# Mutations in a minibinder against a Uma2 family endonuclease

The target is a Uma2 family endonuclease from Microcystis aeruginosa.

Target sequence: MSPMGTRHASIVDRLIQLLYQKLGQKIILRVQNPLRLNNNSQPEPDLSLLIPRSDFYVAAHPCPQDIYLIIEVSDSTFDYDRYTEISLYAEANIEEVWIVNREEECLEVYRHPLHDSYQAIQKYYRGESIFIESFPEIELTLMAIIREGLCGDAGSPP

Starting minibinder: DRELRQAEFVYEINRGRLLVAIRKVIDGYEAWRASLTASGEEFRRATRNLAKHIRAFFHNVRMYLRAERNLQIAQVRAAQ

Co-folded model of the target and the binder:
Amino acid sequence: MSPMGTRHASIVDRLIQLLYQKLGQKIILRVQNPLRLNNNSQPEPDLSLLIPRSDFYVAAHPCPQDIYLIIEVSDSTFDYDRYTEISLYAEANIEEVWIVNREEECLEVYRHPLHDSYQAIQKYYRGESIFIESFPEIELTLMAIIREGLCGDAGSPP
Amino acid sequence: DRELRQAEFVYEINRGRLLVAIRKVIDGYEAWRASLTASGEEFRRATRNLAKHIRAFFHNVRMYLRAERNLQIAQVRAAQ
């Protein structure tokens, strides 16, 4: 299997470091490993934030009620596979999904599933802050998630 | 301008989800047709699945129409 590109991997690695720093023992962070959404669906999202369990899910893969947040890193907003994946998560009642859009350097946040769609959809841009709904006391900035020395920061002081 | 961009984003997402919902109904109908010559349990499962997809389709129509209205409102405001 061809590995993910360096920018994709960098974002995942930054998220891992940031999320452990901010949340620590409040979660188990699963990286590109299976979740069991139903009998026929075991996706492997880039990251999932799980309710802590002493066995670290050795007995069975996490199911939807075990999951605080799914995070995917994506190159594109508008393709059929992306819409199918979001519908899959919503149908499984995953309460919150983040899509980190590499090209646009933005974060798409999907919350409050109903049927196979999300009722609350918001896009965040560089310089904005966001919370994970289950951890509202912990503020994250998009800059910390999509840190890019190559994009330059010289032109955007407030 | 941020309001307009948000409304455009939400509209595009809901448009894509409606297209997926349509595909699911089409695929569910084909599976239901195939179940007419299968076991009774398979027919009941295919019927339940098709009904589920039809309900989701109507939900997604409502979400799409709401997003369309919100986009129209944002477009008017941006033009002023």

All structures and binding outcomes here are computed, and none comes from an experiment.

## 1. G16A

G16A adds a methyl group in the binder's first helix, where Gly16 grazes the target's Tyr83. The mutation is expected to reduce affinity sharply. The candidate cannot be placed reliably on the target, so no contact explains the loss.

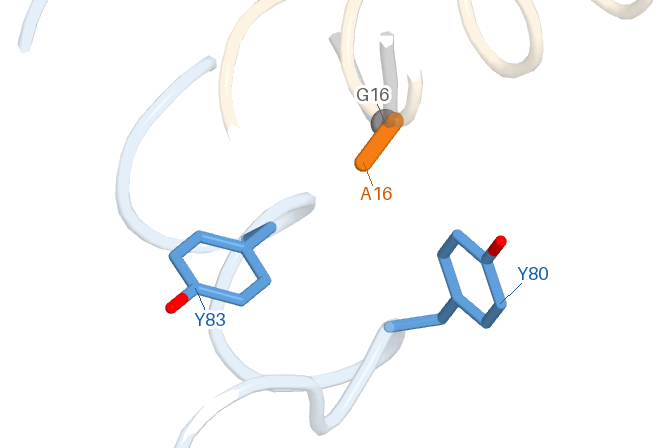
G16A near target Tyr80 and Tyr83, with the old side chain gray, the new one orange and target residues blue. The close-ups each come from a single predicted structure, whose polar contacts are dashed; the discussion ignores those that don't recur across predictions.

## 2. R2M and I13R

Both mutations fall in the first helix, where Arg2 forms a salt bridge with target Glu128 and Ile13 rests against target Tyr110 and Ile121. The candidate scores far below the starting design, and its binding mode is uncertain. Losing the salt bridge or pushing a charge into a hydrophobic patch could each be responsible.

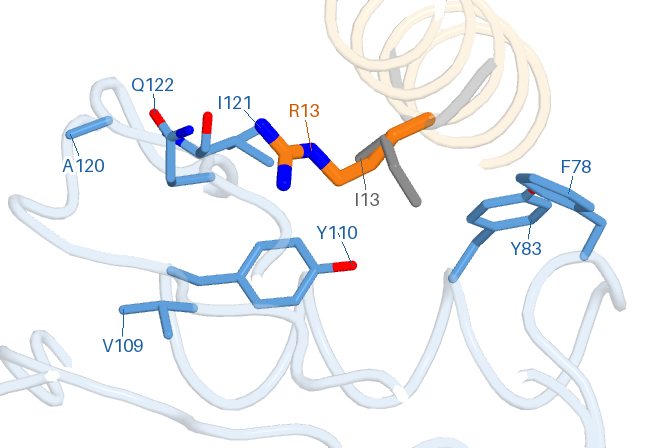
I13R, overlaid on the earlier design's pose, near target Tyr83, Tyr110 and Ile121.

## 3. N14M and K52I

Asn14, in the first helix, brushes target Ile121, while Lys52, in the second, pairs with target Glu91. Replacing both is predicted to be harmful. No dependable placement emerges. Isoleucine cannot keep the salt bridge, but the methionine may also contribute.

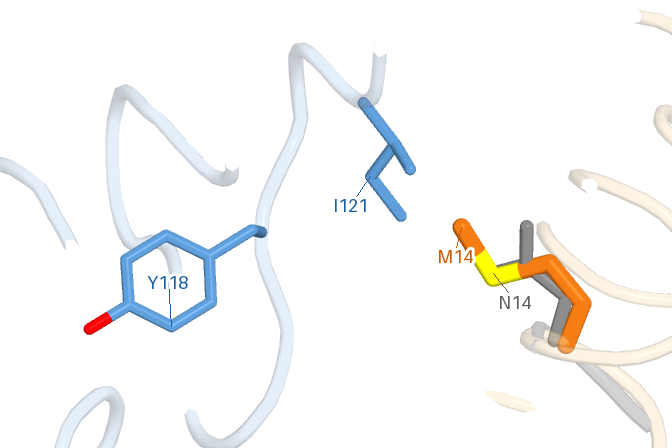
N14M beside target Tyr118 and Ile121.

## 4. R2Q and E12R

This candidate neutralizes Arg2, the partner of target Glu128, and reverses the charge of Glu12, which lies against target Phe78. The pair is predicted to destabilize the complex severely. With the geometry unresolved, neither mutation can be singled out.

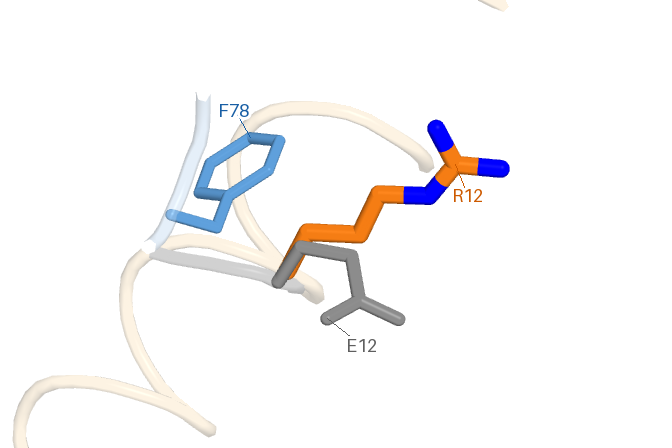
E12R beside target Phe78.

## 5. G16A and R17F

In the first helix, Gly16 lies just within reach of target Tyr83, and Arg17 only skims target Tyr83, Ser87 and Ser117. Together, the mutations are expected to enhance affinity greatly, and this candidate becomes the parent sequence.

Phe17 settles among target Ile86, Tyr110, Ser117 and Ile121, while binder Ala16 and Ile13 both meet Tyr83. An aromatic ring plausibly suits this largely hydrophobic site better than a flexible, charged arginine. Because G16A alone scores poorly, R17F makes the difference here, although it is not tested without Ala16.

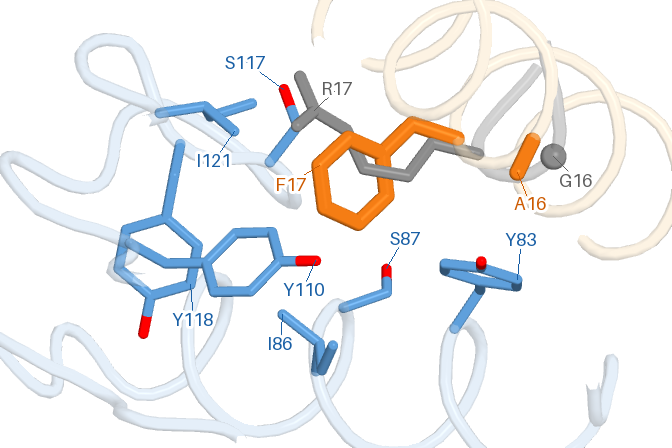
R17F and G16A with target Tyr83, Ile86, Tyr110, Ser117 and Ile121.

## 6. A16W

A16W puts a large indole where the binder's Ala16 contacts target Tyr83. The mutation is predicted to be harmless, with no clear benefit, and is not kept. Trp16 reaches target Phe78 and Tyr80 as well as Tyr83, and binder Arg23 also meets Tyr80, but binder Lys24 loses a hydrogen bond to target Ser87. The position evidently has room for bulk, though these changes may cancel.

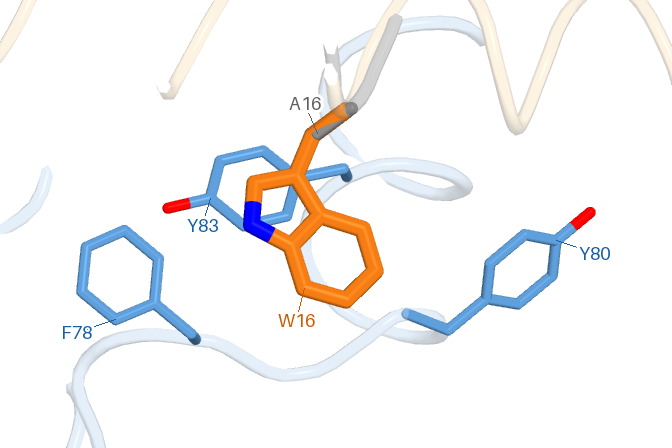
A16W among target Phe78, Tyr80 and Tyr83.

## 7. I13A

I13A trims a side chain that touches target Tyr83, Tyr110 and Ile121, one helical turn from the binder's Phe17. This is predicted to stabilize the complex, and the candidate becomes the new parent sequence.

Ala13 gives up Tyr110 but retains the other contacts, and Phe17 now also reaches target Tyr83 and Ser87. The smaller neighbor probably lets the ring seat more fully, outweighing the loss of a hydrogen bond between binder His59 and target Ser117.

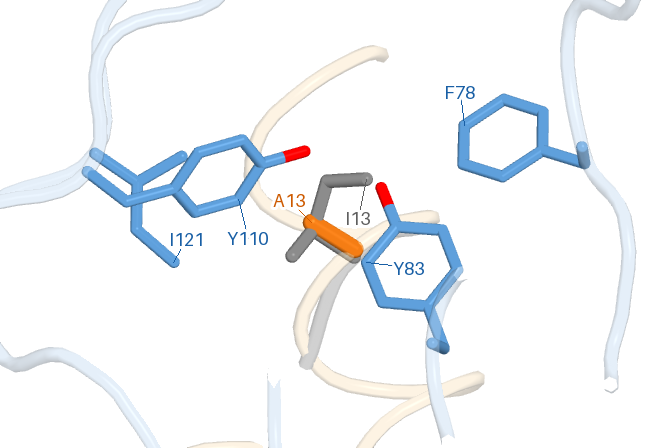
I13A near target Phe78, Tyr83, Tyr110 and Ile121.

## 8. E12D

E12D shortens the acidic binder residue that leans on target Phe78. Predicted affinity is essentially unchanged, and Glu12 stays. Aspartate maintains the contact, which suggests that the full length of glutamate is unnecessary.

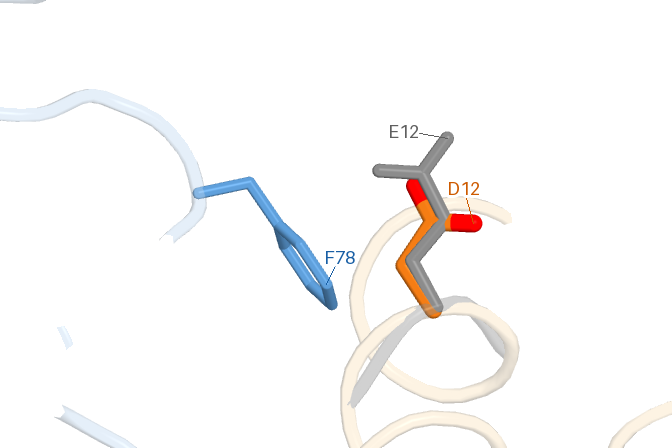
E12D next to target Phe78.

## 9. R55W

Arg55, in the binder's second helix, makes marginal contact with target His115. With tryptophan there, the candidate scores level with the parent sequence and is set aside. Trp55 finds no lasting partner on the target, so its large surface probably adds little.

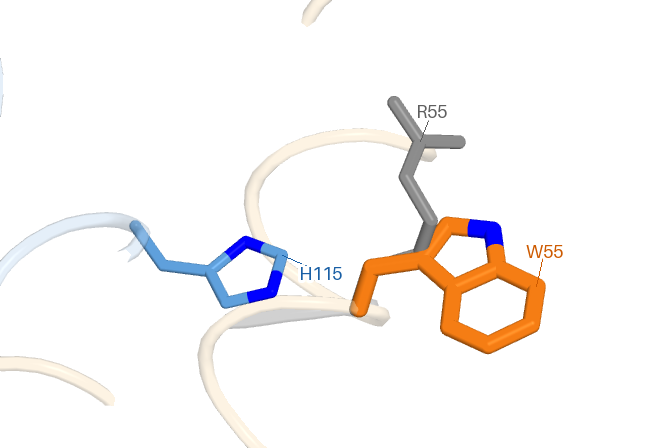
R55W near target His115.

## 10. E12A and R23K

These first-helix mutations replace Glu12, against target Phe78, and Arg23, at the fringe of target Tyr80. The combination is predicted to be neutral and is not adopted. Ala12 still contacts Phe78, and Lys23 remains as peripheral as the arginine. The Phe78 contact thus seems not to need a carboxylate.

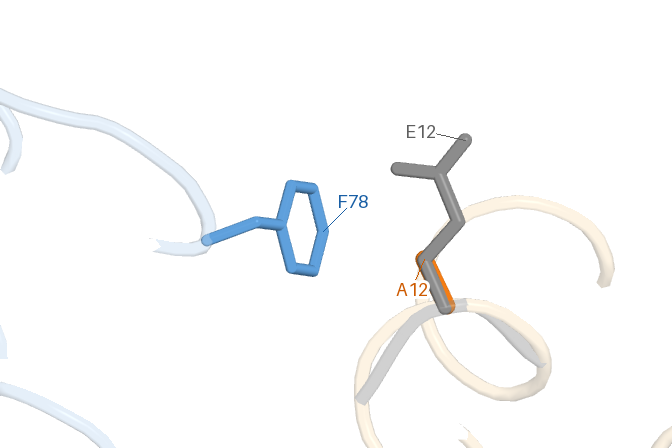
E12A alongside target Phe78.

## 11. L19I

L19I moves the branch point of a first-helix side chain that grazes target Tyr80. No appreciable change in affinity is expected, and Leu19 remains. Ile19 sits more firmly against Tyr80, but exchanging similar hydrophobic groups here apparently matters little.

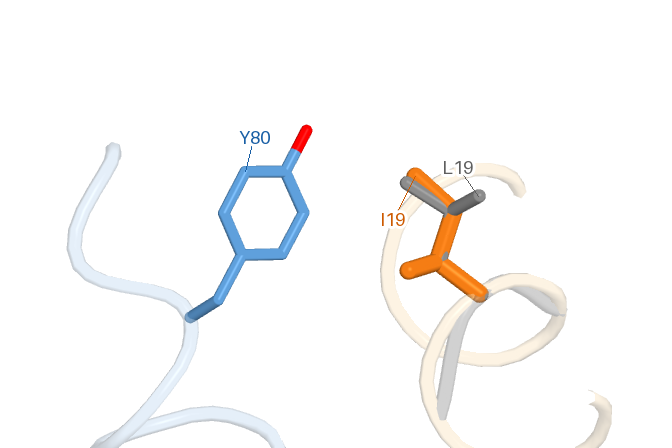
L19I beside target Tyr80.

## 12. F17N and R23L

Binder Phe17 is surrounded by target Tyr83, Ile86, Ser87, Tyr110, Ser117 and Ile121, whereas Arg23 only brushes target Tyr80. Mutating both is expected to reduce affinity, so the parent sequence stands.

Asn17 retains only Ser117, and Leu23 makes no persistent contact. Binder Val10 also leaves target Ile121, though binder Ala56 meets target Asp116. A small polar amide probably cannot replace the ring, but the effect of R23L is not separated.

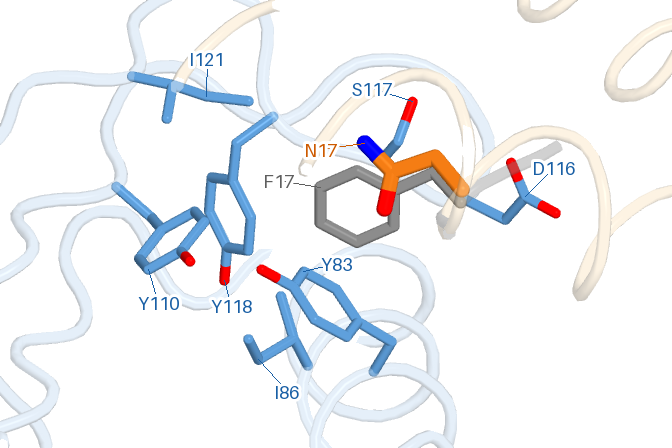
F17N with target Tyr83, Ile86, Tyr110, Ser117 and Ile121.

## 13. F17V and R55Q

Valine replaces the binder ring lodged between target Tyr83, Ile86, Tyr110 and Ile121, and glutamine replaces Arg55 at the edge of target His115. The pair is predicted to be very harmful and is dropped.

Val17 touches only target Ser117. Gln55 gains firmer contact with His115, and binder His59 recovers its hydrogen bond to Ser117, yet these do not compensate. Since position 55 tolerates tryptophan, F17V is the likelier cause: valine is hydrophobic but seems too short to fill the site.

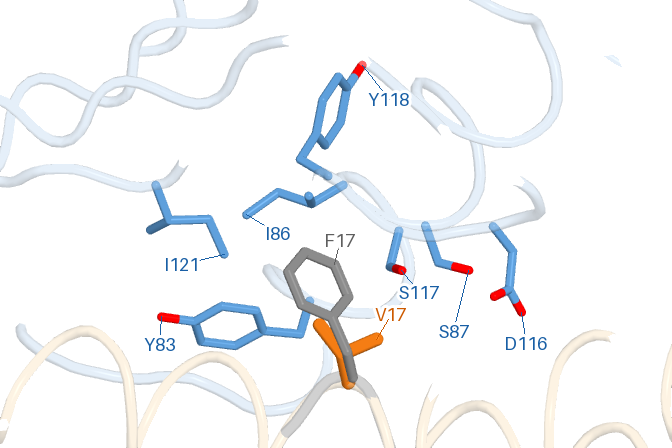
F17V near target Tyr83, Ile86, Ser117 and Ile121.

## 14. R2Q and R5K

Near the binder's N-terminus, Arg2 pairs with target Glu128 and hydrogen-bonds to the backbone of target Lys123, while Arg5 lies against target Tyr125. The double mutant scores below the parent sequence and is not retained. Gln2 and Lys5 merely skim Tyr125. Losing both guanidinium groups probably loosens this end of the helix, though their shares are unknown.

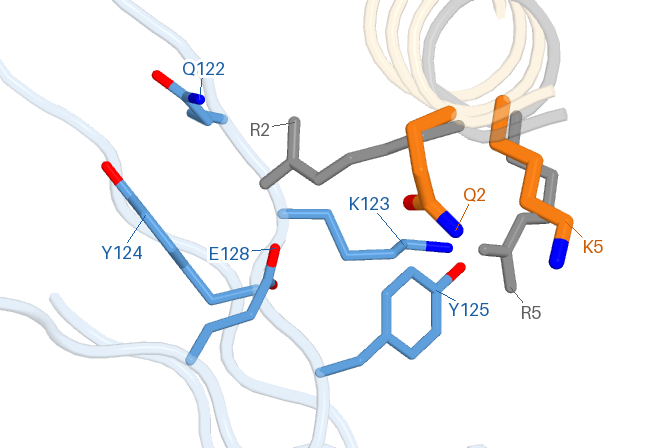
R2Q and R5K near target Lys123, Tyr125 and Glu128.

## 15. R2N and A56H

R2N removes the arginine that engages target Lys123 and Glu128, while A56H enlarges a second-helix residue resting on target His115. Predicted binding stays about the same, and neither mutation is carried forward.

Asn2 has no stable partner, but binder Arg5 takes over the Glu128 salt bridge. His56 contacts target Glu91, His115 and Asp116, and binder His59 hydrogen-bonds to target Ser117 and the Leu114 backbone, while binder Phe17 loses target Ile121. Gains may offset losses. Arg2 therefore appears replaceable in some settings, although Arg5 is also present in the poorly scoring candidates 2 and 4.

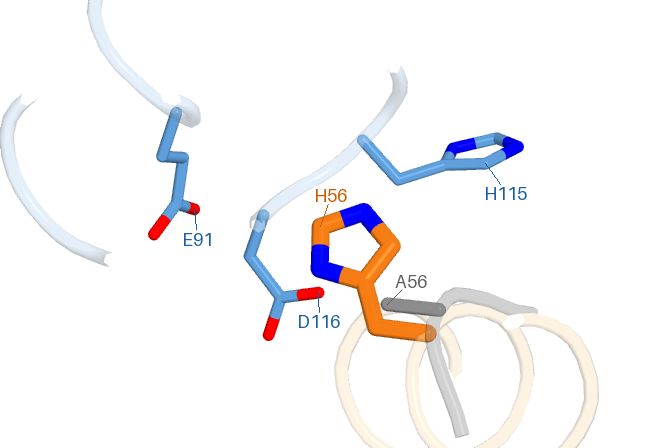
A56H with target Glu91, His115 and Asp116.

## 16. H59F

His59, in the binder's second helix, lies against target Leu114 and His115. Phenylalanine is predicted to be harmless but no better, and is not adopted. It keeps the same contacts, suggesting that either flat ring serves against this loop.

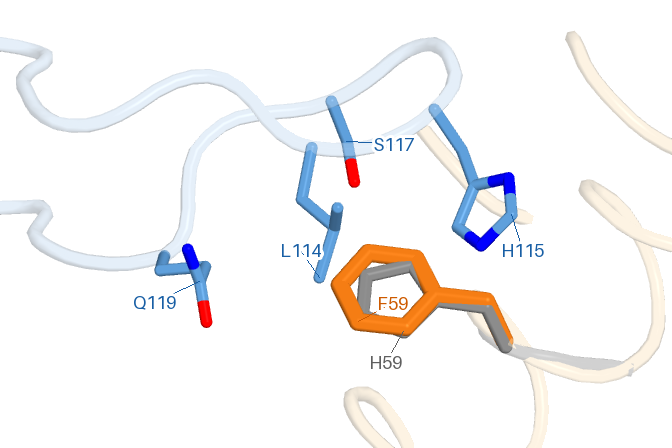
H59F near target Leu114, His115, Ser117 and Gln119.

## The resulting design

Candidate 7, carrying I13A, G16A and R17F, is the best overall. It scores far above the starting design, and its interface is modelled with confidence.

Final sequence: DRELRQAEFVYEANRAFLLVAIRKVIDGYEAWRASLTASGEEFRRATRNLAKHIRAFFHNVRMYLRAERNLQIAQVRAAQ

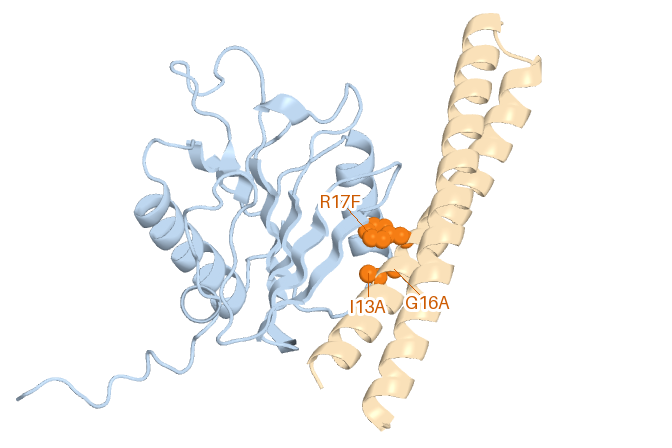
The final complex, with the target pale blue, the binder pale orange and the mutated side chains as orange spheres.

## What the predictions favor

The predictions favor a large aromatic side chain at binder position 17, filling the site formed by target Tyr83, Ile86, Tyr110 and Ile121. Candidates with arginine, asparagine or valine there fare worse. Beside this ring, position 13 does better with alanine than isoleucine, and position 16 accepts alanine or tryptophan. Binder Phe9, Val10 and Val20, never varied, extend the hydrophobic face across target Phe78, Ile121 and Tyr80.

Polar contacts flank this core. Binder Arg2 pairs with target Glu128, Lys24 with Glu91 and Asp116, and Lys52 with Glu91, while Asn60 hydrogen-bonds to Asp116 and Ser117. Keeping an arginine near Glu128 and a positive charge at position 52 looks prudent, as does avoiding arginine at 12 or 13, though this evidence comes from paired mutations. Conservative changes at 12, 19, 23 and 59, or extra bulk at 16 and 55, bring no predicted gain.